Sequence edits in a minibinder against ribosomal protein bL17

The starting design was a helical minibinder of 63 residues, modelled against large ribosomal subunit protein bL17 from Clostridium kluyveri.

Starting design: MTLEEAFERLLEVVPPEVADKGKELAKEAFKDYDENGEYSEEDVREMKDDFYDYLTIKKLENQ

Target: MAQHRKLGLPSDHRRAMLRNLVTSFLKHGKIQTTVTRAKEARSLAEKMITLAKRGDLHARRQVLSFVTEEEVVKNLFTNIAPKYAERNGGYTRMYKIGPRRGDGAELVILELV

Computed backbone of the complex, before any changes:
Amino acid sequence: MAQHRKLGLPSDHRRAMLRNLVTSFLKHGKIQTTVTRAKEARSLAEKMITLAKRGDLHARRQVLSFVTEEEVVKNLFTNIAPKYAERNGGYTRMYKIGPRRGDGAELVILELV
Amino acid sequence: MTLEEAFERLLEVVPPEVADKGKELAKEAFKDYDENGEYSEEDVREMKDDFYDYLTIKKLENQ
């Protein structure tokens, strides 16, 4: 079922894009974006990993409410979270790759460690 | 500014490999935006970041 709510404001679209960005990050293990977006995505991605490490029903519901692809949720709980069982936070790293063409925004790569 | 004017600004962040499709991609990425809306410079800055992320996600999905 396609989403029925029409996005009428840039802030609504930005929130939807942030969910998609985090979903893509968890799906592929890295993303390239601006430093500002990467910081937001990092915070949310690490929260998703911490929830997946708990593994209970409440944690799963919270992850499902944010991550947009069910296969990504399944992989997060089954493969990603166990990888970090012995680590408390610090699941990602970020490094600069220079200015964006066109407007000079600082670009980074965010990766799972 | 108008939506069309905003789209012209978004073309600034389009990678060279898809430059000829830039306007088409912007129309798809922001298809739910109000064609009669007024957009501030701050709106356009956020739309540039959204557009860049949209293009990046599409590129990863094609790999």

All structures and effects on binding were computed, not measured. Residues are the binder's unless assigned to the target.

Helix 3 formed most of the starting interface. D49 made a salt bridge with target R100, while D50 and D53 paired with target R37. Y52 hydrogen-bonded to target Q32 and lay against target R100 and L107, I57 met target N20 and L21, and L60 met target H28. Elsewhere, V13 rested on target R100, and Y33 on target P10 and H13. Each candidate was made from the running best, initially this design.

(1) The predicted effect of V to T at position 13 was to weaken binding. In helix 1, V13 had rested on target R100, whereas T13 only grazed target G102, and Y52 lost target Q32 and L107. Threonine resembles valine in size, so its polar hydroxyl may have been the liability.

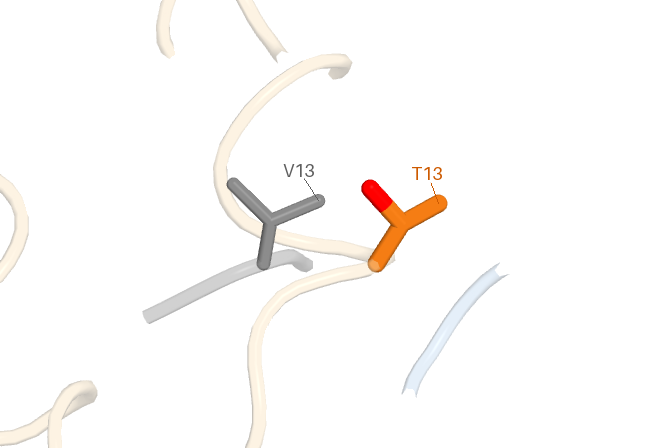
V to T at position 13, with the old binder laid onto the new pose, the old side chain gray and the new orange; target residues, otherwise blue, are too distant to be drawn. Only one of the repeated predictions is pictured each time, with dashes for its possible hydrogen bonds; the text goes by what most predictions agree on, which may be fewer bonds.

(2) Per the model, V to G at position 13, P to D at 16, Y to D at 33 and I to L at 57 together greatly impaired recognition of the target. No reliable pose emerged. All the original side chains had touched the target, including P16 at target R101, so lost nonpolar packing was a plausible cause, though no single edit could be blamed.

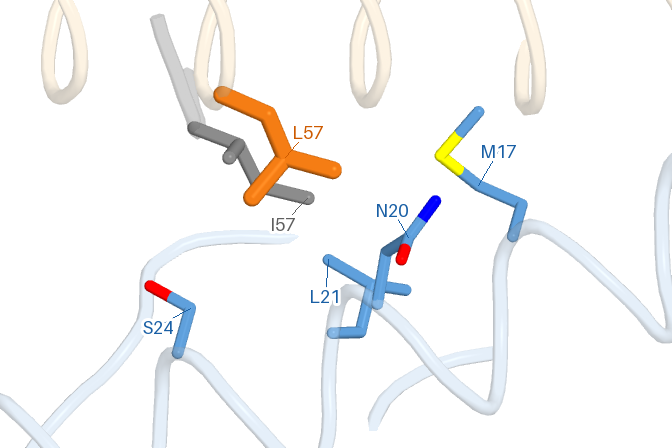
I to L at position 57, with target M17, N20, L21 and S24.

(3) Binding was assessed for E to D at position 46; in the prediction, the variant probably bound less strongly than the running best. This helix 3 residue kept its backbone hydrogen bond to target R37 and gained a salt bridge with target R14, while V14 lost its backbone bond to target R101. These mixed changes did not clearly explain the result.

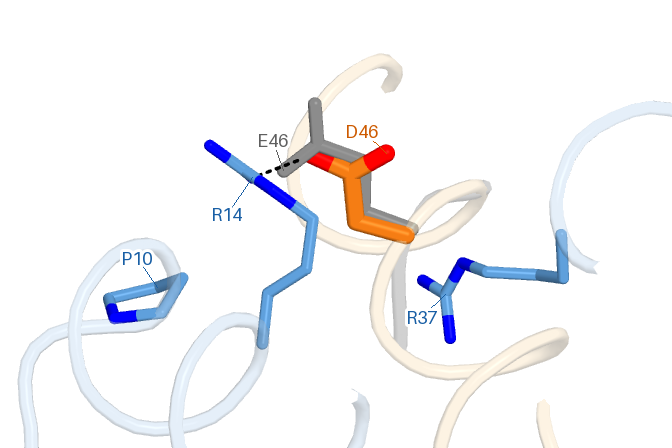
E to D at position 46, with target P10, R14 and R37.

(4) What V to L at position 14, A to I at 26 and K to I at 48 did to predicted binding was leave it about as it was. Position 26 had no stable target contact, and position 48 only brushed target R100 and D103, before and after. L14 lacked the backbone bond to target R101, a loss that new packing elsewhere may have offset.

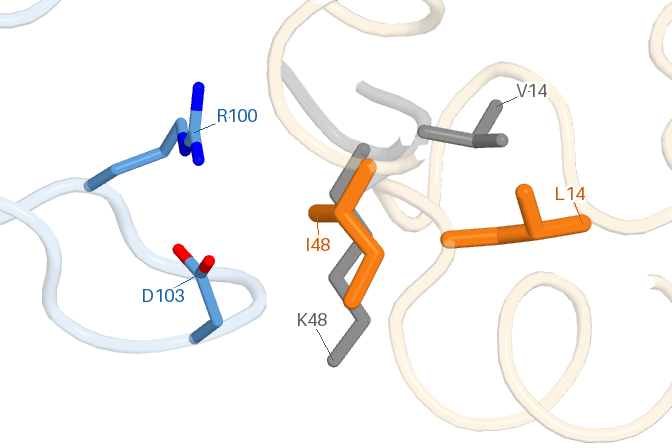
K to I at position 48 and V to L at 14, with target R100 and D103.

(5) Per the model, V to I at position 14, A to F at 29, D to K at 32 and Y to F at 33 impaired recognition. In the loop, K32 reached target L9, and position 33 shifted from target P10 and H13 to target L7 and L9. In helix 2, positions 29 and 30 both lost target H13, suggesting that leaving this histidine was costly.

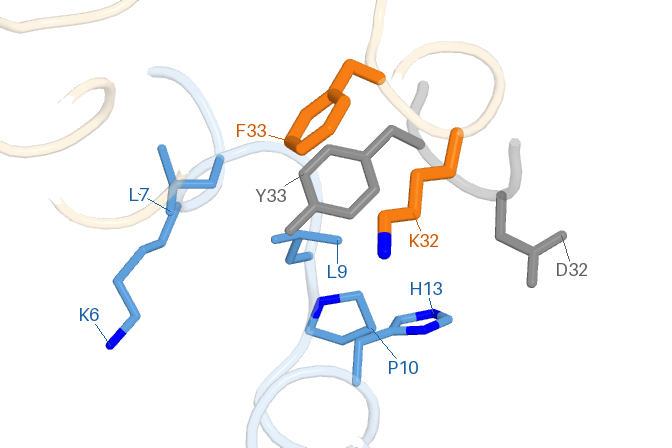
Y to F at position 33 and D to K at 32, with target K6, L7, L9, P10 and H13.

(6) The candidate with L to Q at position 11, V to N at 13, Y to E at 52 and I to Y at 57 was predicted to bind far less strongly than the running best. It could not be placed with confidence. Polar replacements for V13 and Y52 may have removed packing around target R100, and tyrosine may have crowded target N20 and L21.

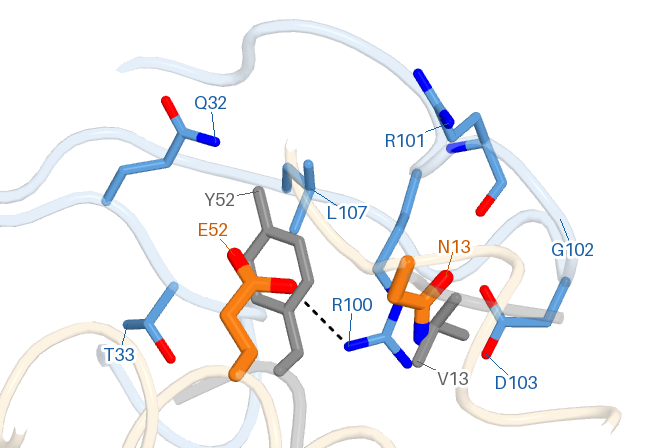
Y to E at position 52 and V to N at 13, with target residues including Q32, R100 and L107.

(7) The computed effect of A to F at position 29 alone was to weaken binding. A29 had made a backbone hydrogen bond to target H13; F29 merely skimmed target M17. F30 also lost target H13, as in candidate 5, and I57 lost target L21. The ring may have disturbed the seating of helix 2.

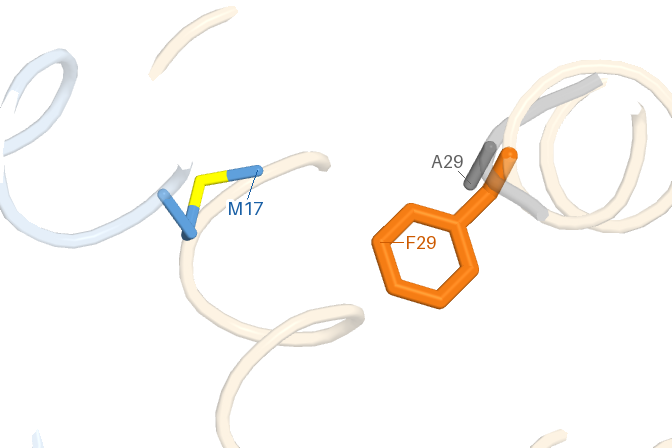
A to F at position 29, with target M17.

(8) Per the model, Y to L at position 33 enhanced recognition, and this candidate became the running best. Tyrosine had lain against target P10 and H13, whereas leucine settled on target L9 and P10, and Y39 also reached that proline. A compact aliphatic side chain plausibly suited this nonpolar patch.

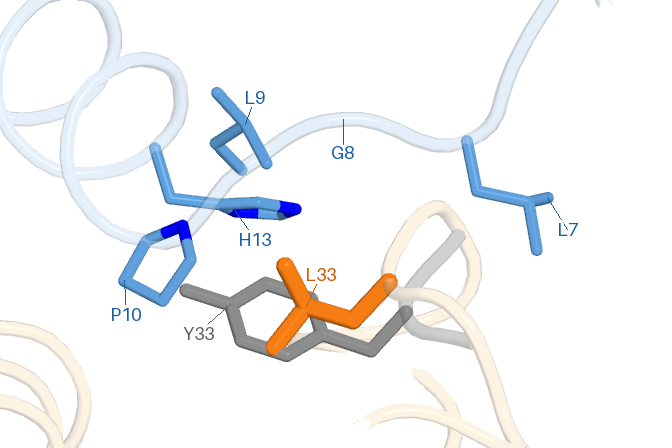
Y to L at position 33, with target L7, G8, L9, P10 and H13.

(9) With E to P at position 12, V to L at 14, K to I at 48 and E to K at 61, the variant was predicted to bind about as strongly as the running best. P12 met target G102, while L14 and I48 were peripheral. K61 removed a like-charge approach to target E69 but also a salt bridge with target K27, changes that may have cancelled.

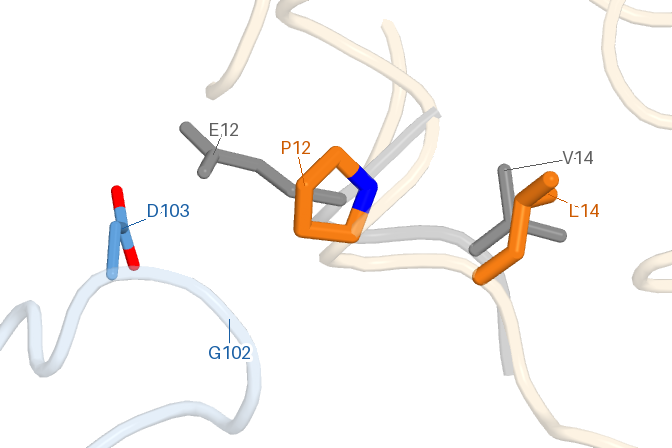
E to P at position 12 and V to L at 14, with target G102 and D103.

(10) What E to D at position 46 did to modelled binding, now alongside L33, was leave it roughly unchanged. In the running best, E46 formed salt bridges with target R14 and R37; the shorter D46 kept only the backbone bond to target R37. Those bridges appeared dispensable, or were offset by new D32 contacts with target R5 and K6.

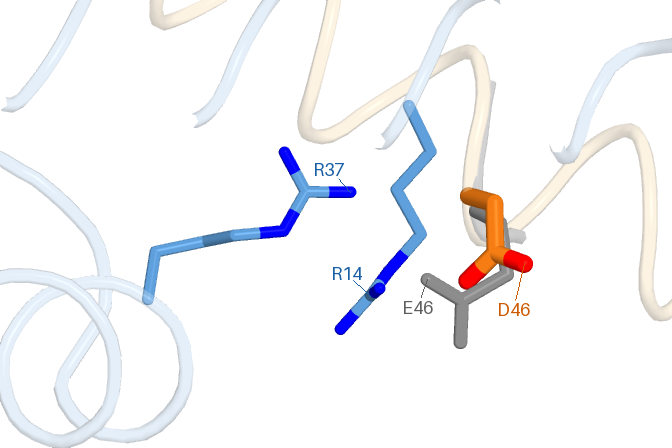
E to D at position 46, with target R14 and R37.

(11) Per the model, K to I at position 48 left recognition essentially intact. Either side chain sat at the margin of target R100 and D103, which may explain the tolerance. V13 and Y52 lost contacts, while E17 gained a salt bridge with target R101.

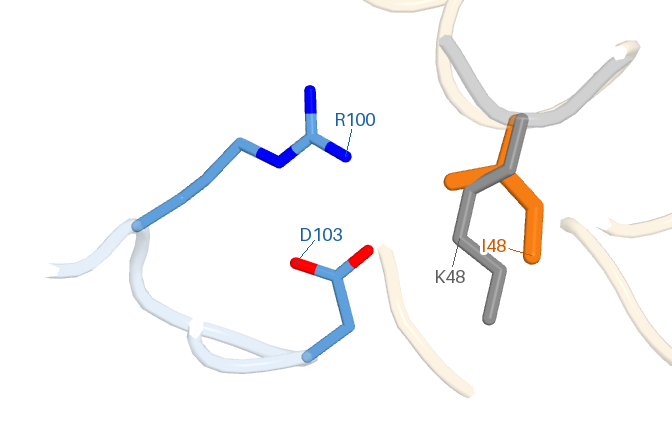
K to I at position 48, with target R100 and D103.

(12) Binding was assessed for V to L at position 14, A to L at 29, E to D at 46 and K to I at 48; the variant was predicted to bind more strongly than the running best and replaced it. D46 kept the salt bridge with target R14 but not that with target R37. L14 remained without stable contact, L29 grazed target H13, and I48 stayed marginal. The contacts did not explain the gain, and the one previously untried edit, L29, was not isolated.

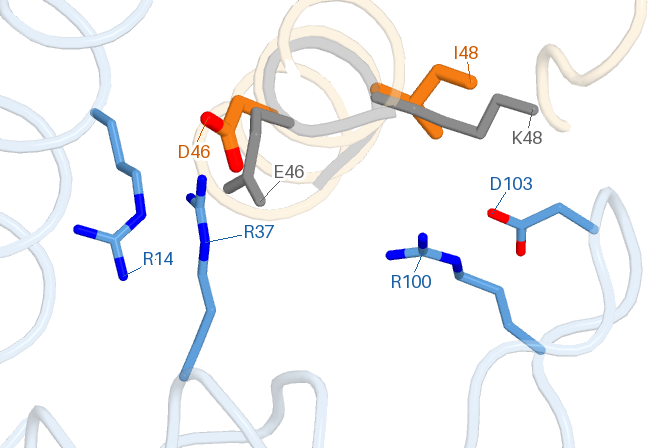
E to D at position 46 and K to I at 48, with target R14, R37, R100 and D103.

(13) The predicted effect of L to Y at position 29, I to N at 48, D to Q at 50 and Y to Q at 54 was to weaken binding greatly. Neutral Q50 lost the salt bridge with target R37, and F30 and L33 left target H13. N48 stayed marginal, and Q54 met target M17. Both the missing charge and another aromatic ring at position 29 may have contributed.

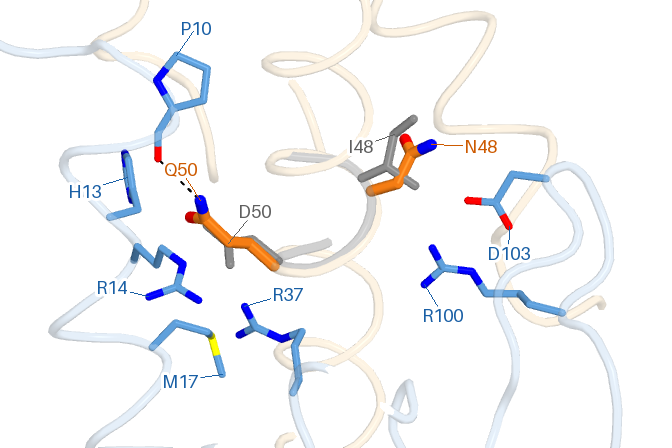
D to Q at position 50 and I to N at 48, with target residues including H13, M17, R37 and R100.

(14) Per the model, K to Y at position 23, L to Y at 33, N to D at 36 and K to R at 59 left recognition about the same. Of these positions, only 33 held the target steadily, keeping target P10 and H13 but losing target L9. New contacts from L29 and D50 to target H13 may have compensated, so leucine's earlier advantage seemed to depend on context.

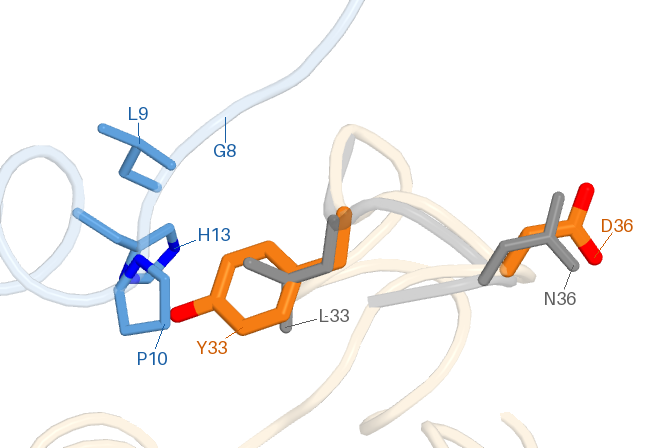
L to Y at position 33 and N to D at 36, with target G8, L9, P10 and H13.

(15) The variant with E to P at position 12, V to D at 18 and K to L at 58 was predicted to bind slightly more strongly than the running best and was carried forward. None of these positions had held the target steadily, and afterwards only P12 brushed target R101 and G102. The contacts offered no clear reason for the small gain.

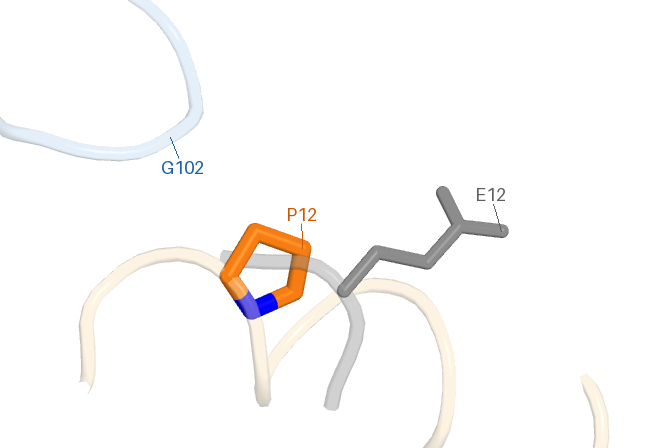
E to P at position 12, with the old binder laid onto the new pose and target G102 drawn.

(16) What P to D at position 15, F to L at 30, D to W at 43 and L to Y at 60 did to computed binding was weaken it greatly. W43 extended beyond target P10 to target Q3 and L7, and Y60 added target I31. However, D15 drifted from target R101, L30 lost target H13, and L33 lost target L9, P10 and H13. The added bulk apparently could not replace that packing.

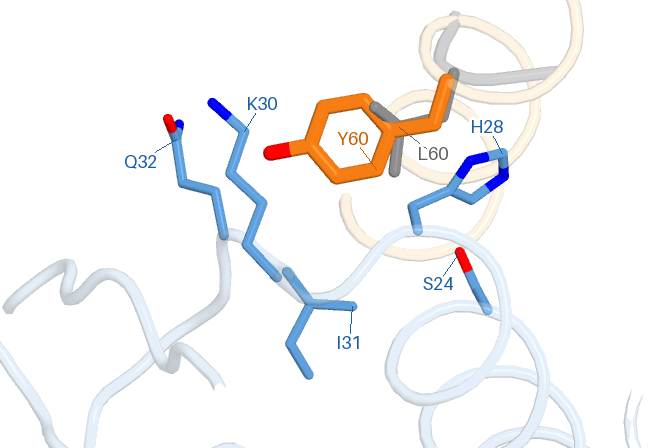
L to Y at position 60, with target S24, H28, K30, I31 and Q32.

(17) Per the model, D to V at position 43, D to W at 49 and E to Q at 61 severely impaired recognition. No dependable pose was found. D43 had touched target P10, and D49 and E61 had paired with target R100 and K27, respectively. Stripping acids from helix 3 plausibly spoiled its match to this basic surface.

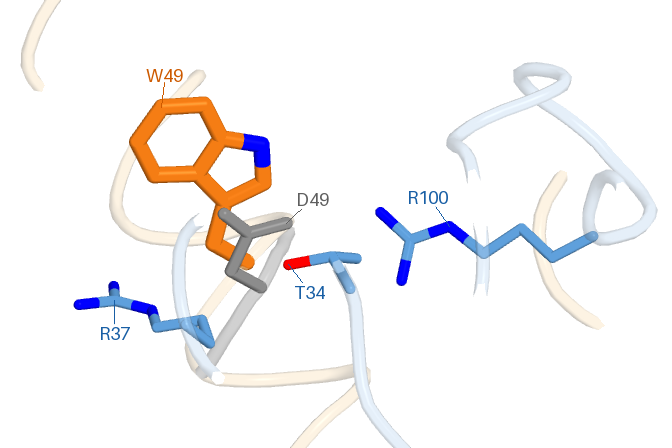
D to W at position 49, with target T34, R37 and R100.

The overall best was candidate 15, carrying P12, L14, D18, L29, L33, D46, I48 and L58. It was predicted to bind far better than the starting design, with a confidently modelled interface.

Final design: MTLEEAFERLLPVLPPEDADKGKELAKELFKDLDENGEYSEEDVRDMIDDFYDYLTILKLENQ

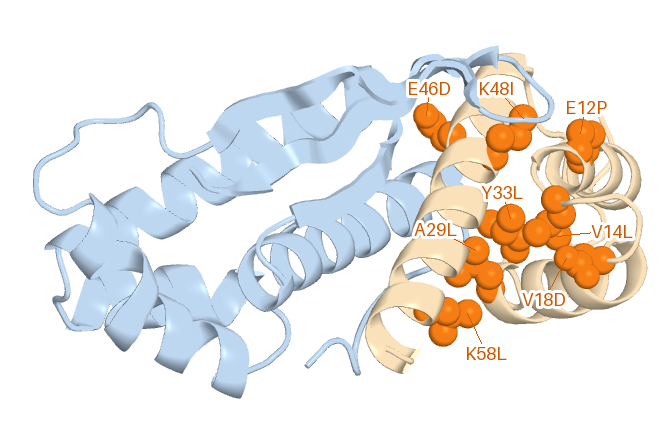
The final complex, with the target pale blue, the binder pale orange and side chains that differ from the start as orange spheres.

The predictions favored an acidic face on helix 3, with D46 at target R14, D49 at target R100, and D50 and D53 at target R37. Beside it, they favored aromatic Y52 at target Q32, R100 and L107, and aliphatic V13, I57 and L60 at target R100, L21 and H28, respectively. Support for most of these came from contacts or combined edits rather than isolated changes. The patch at target L9, P10 and H13 was best served by F30 and L33, although Y33 was tolerated in a later background. The predictions disfavored polar residues at position 13, aromatic rings at 29, and combinations that neutralized D49 or D50 or pulled the binder away from target H13.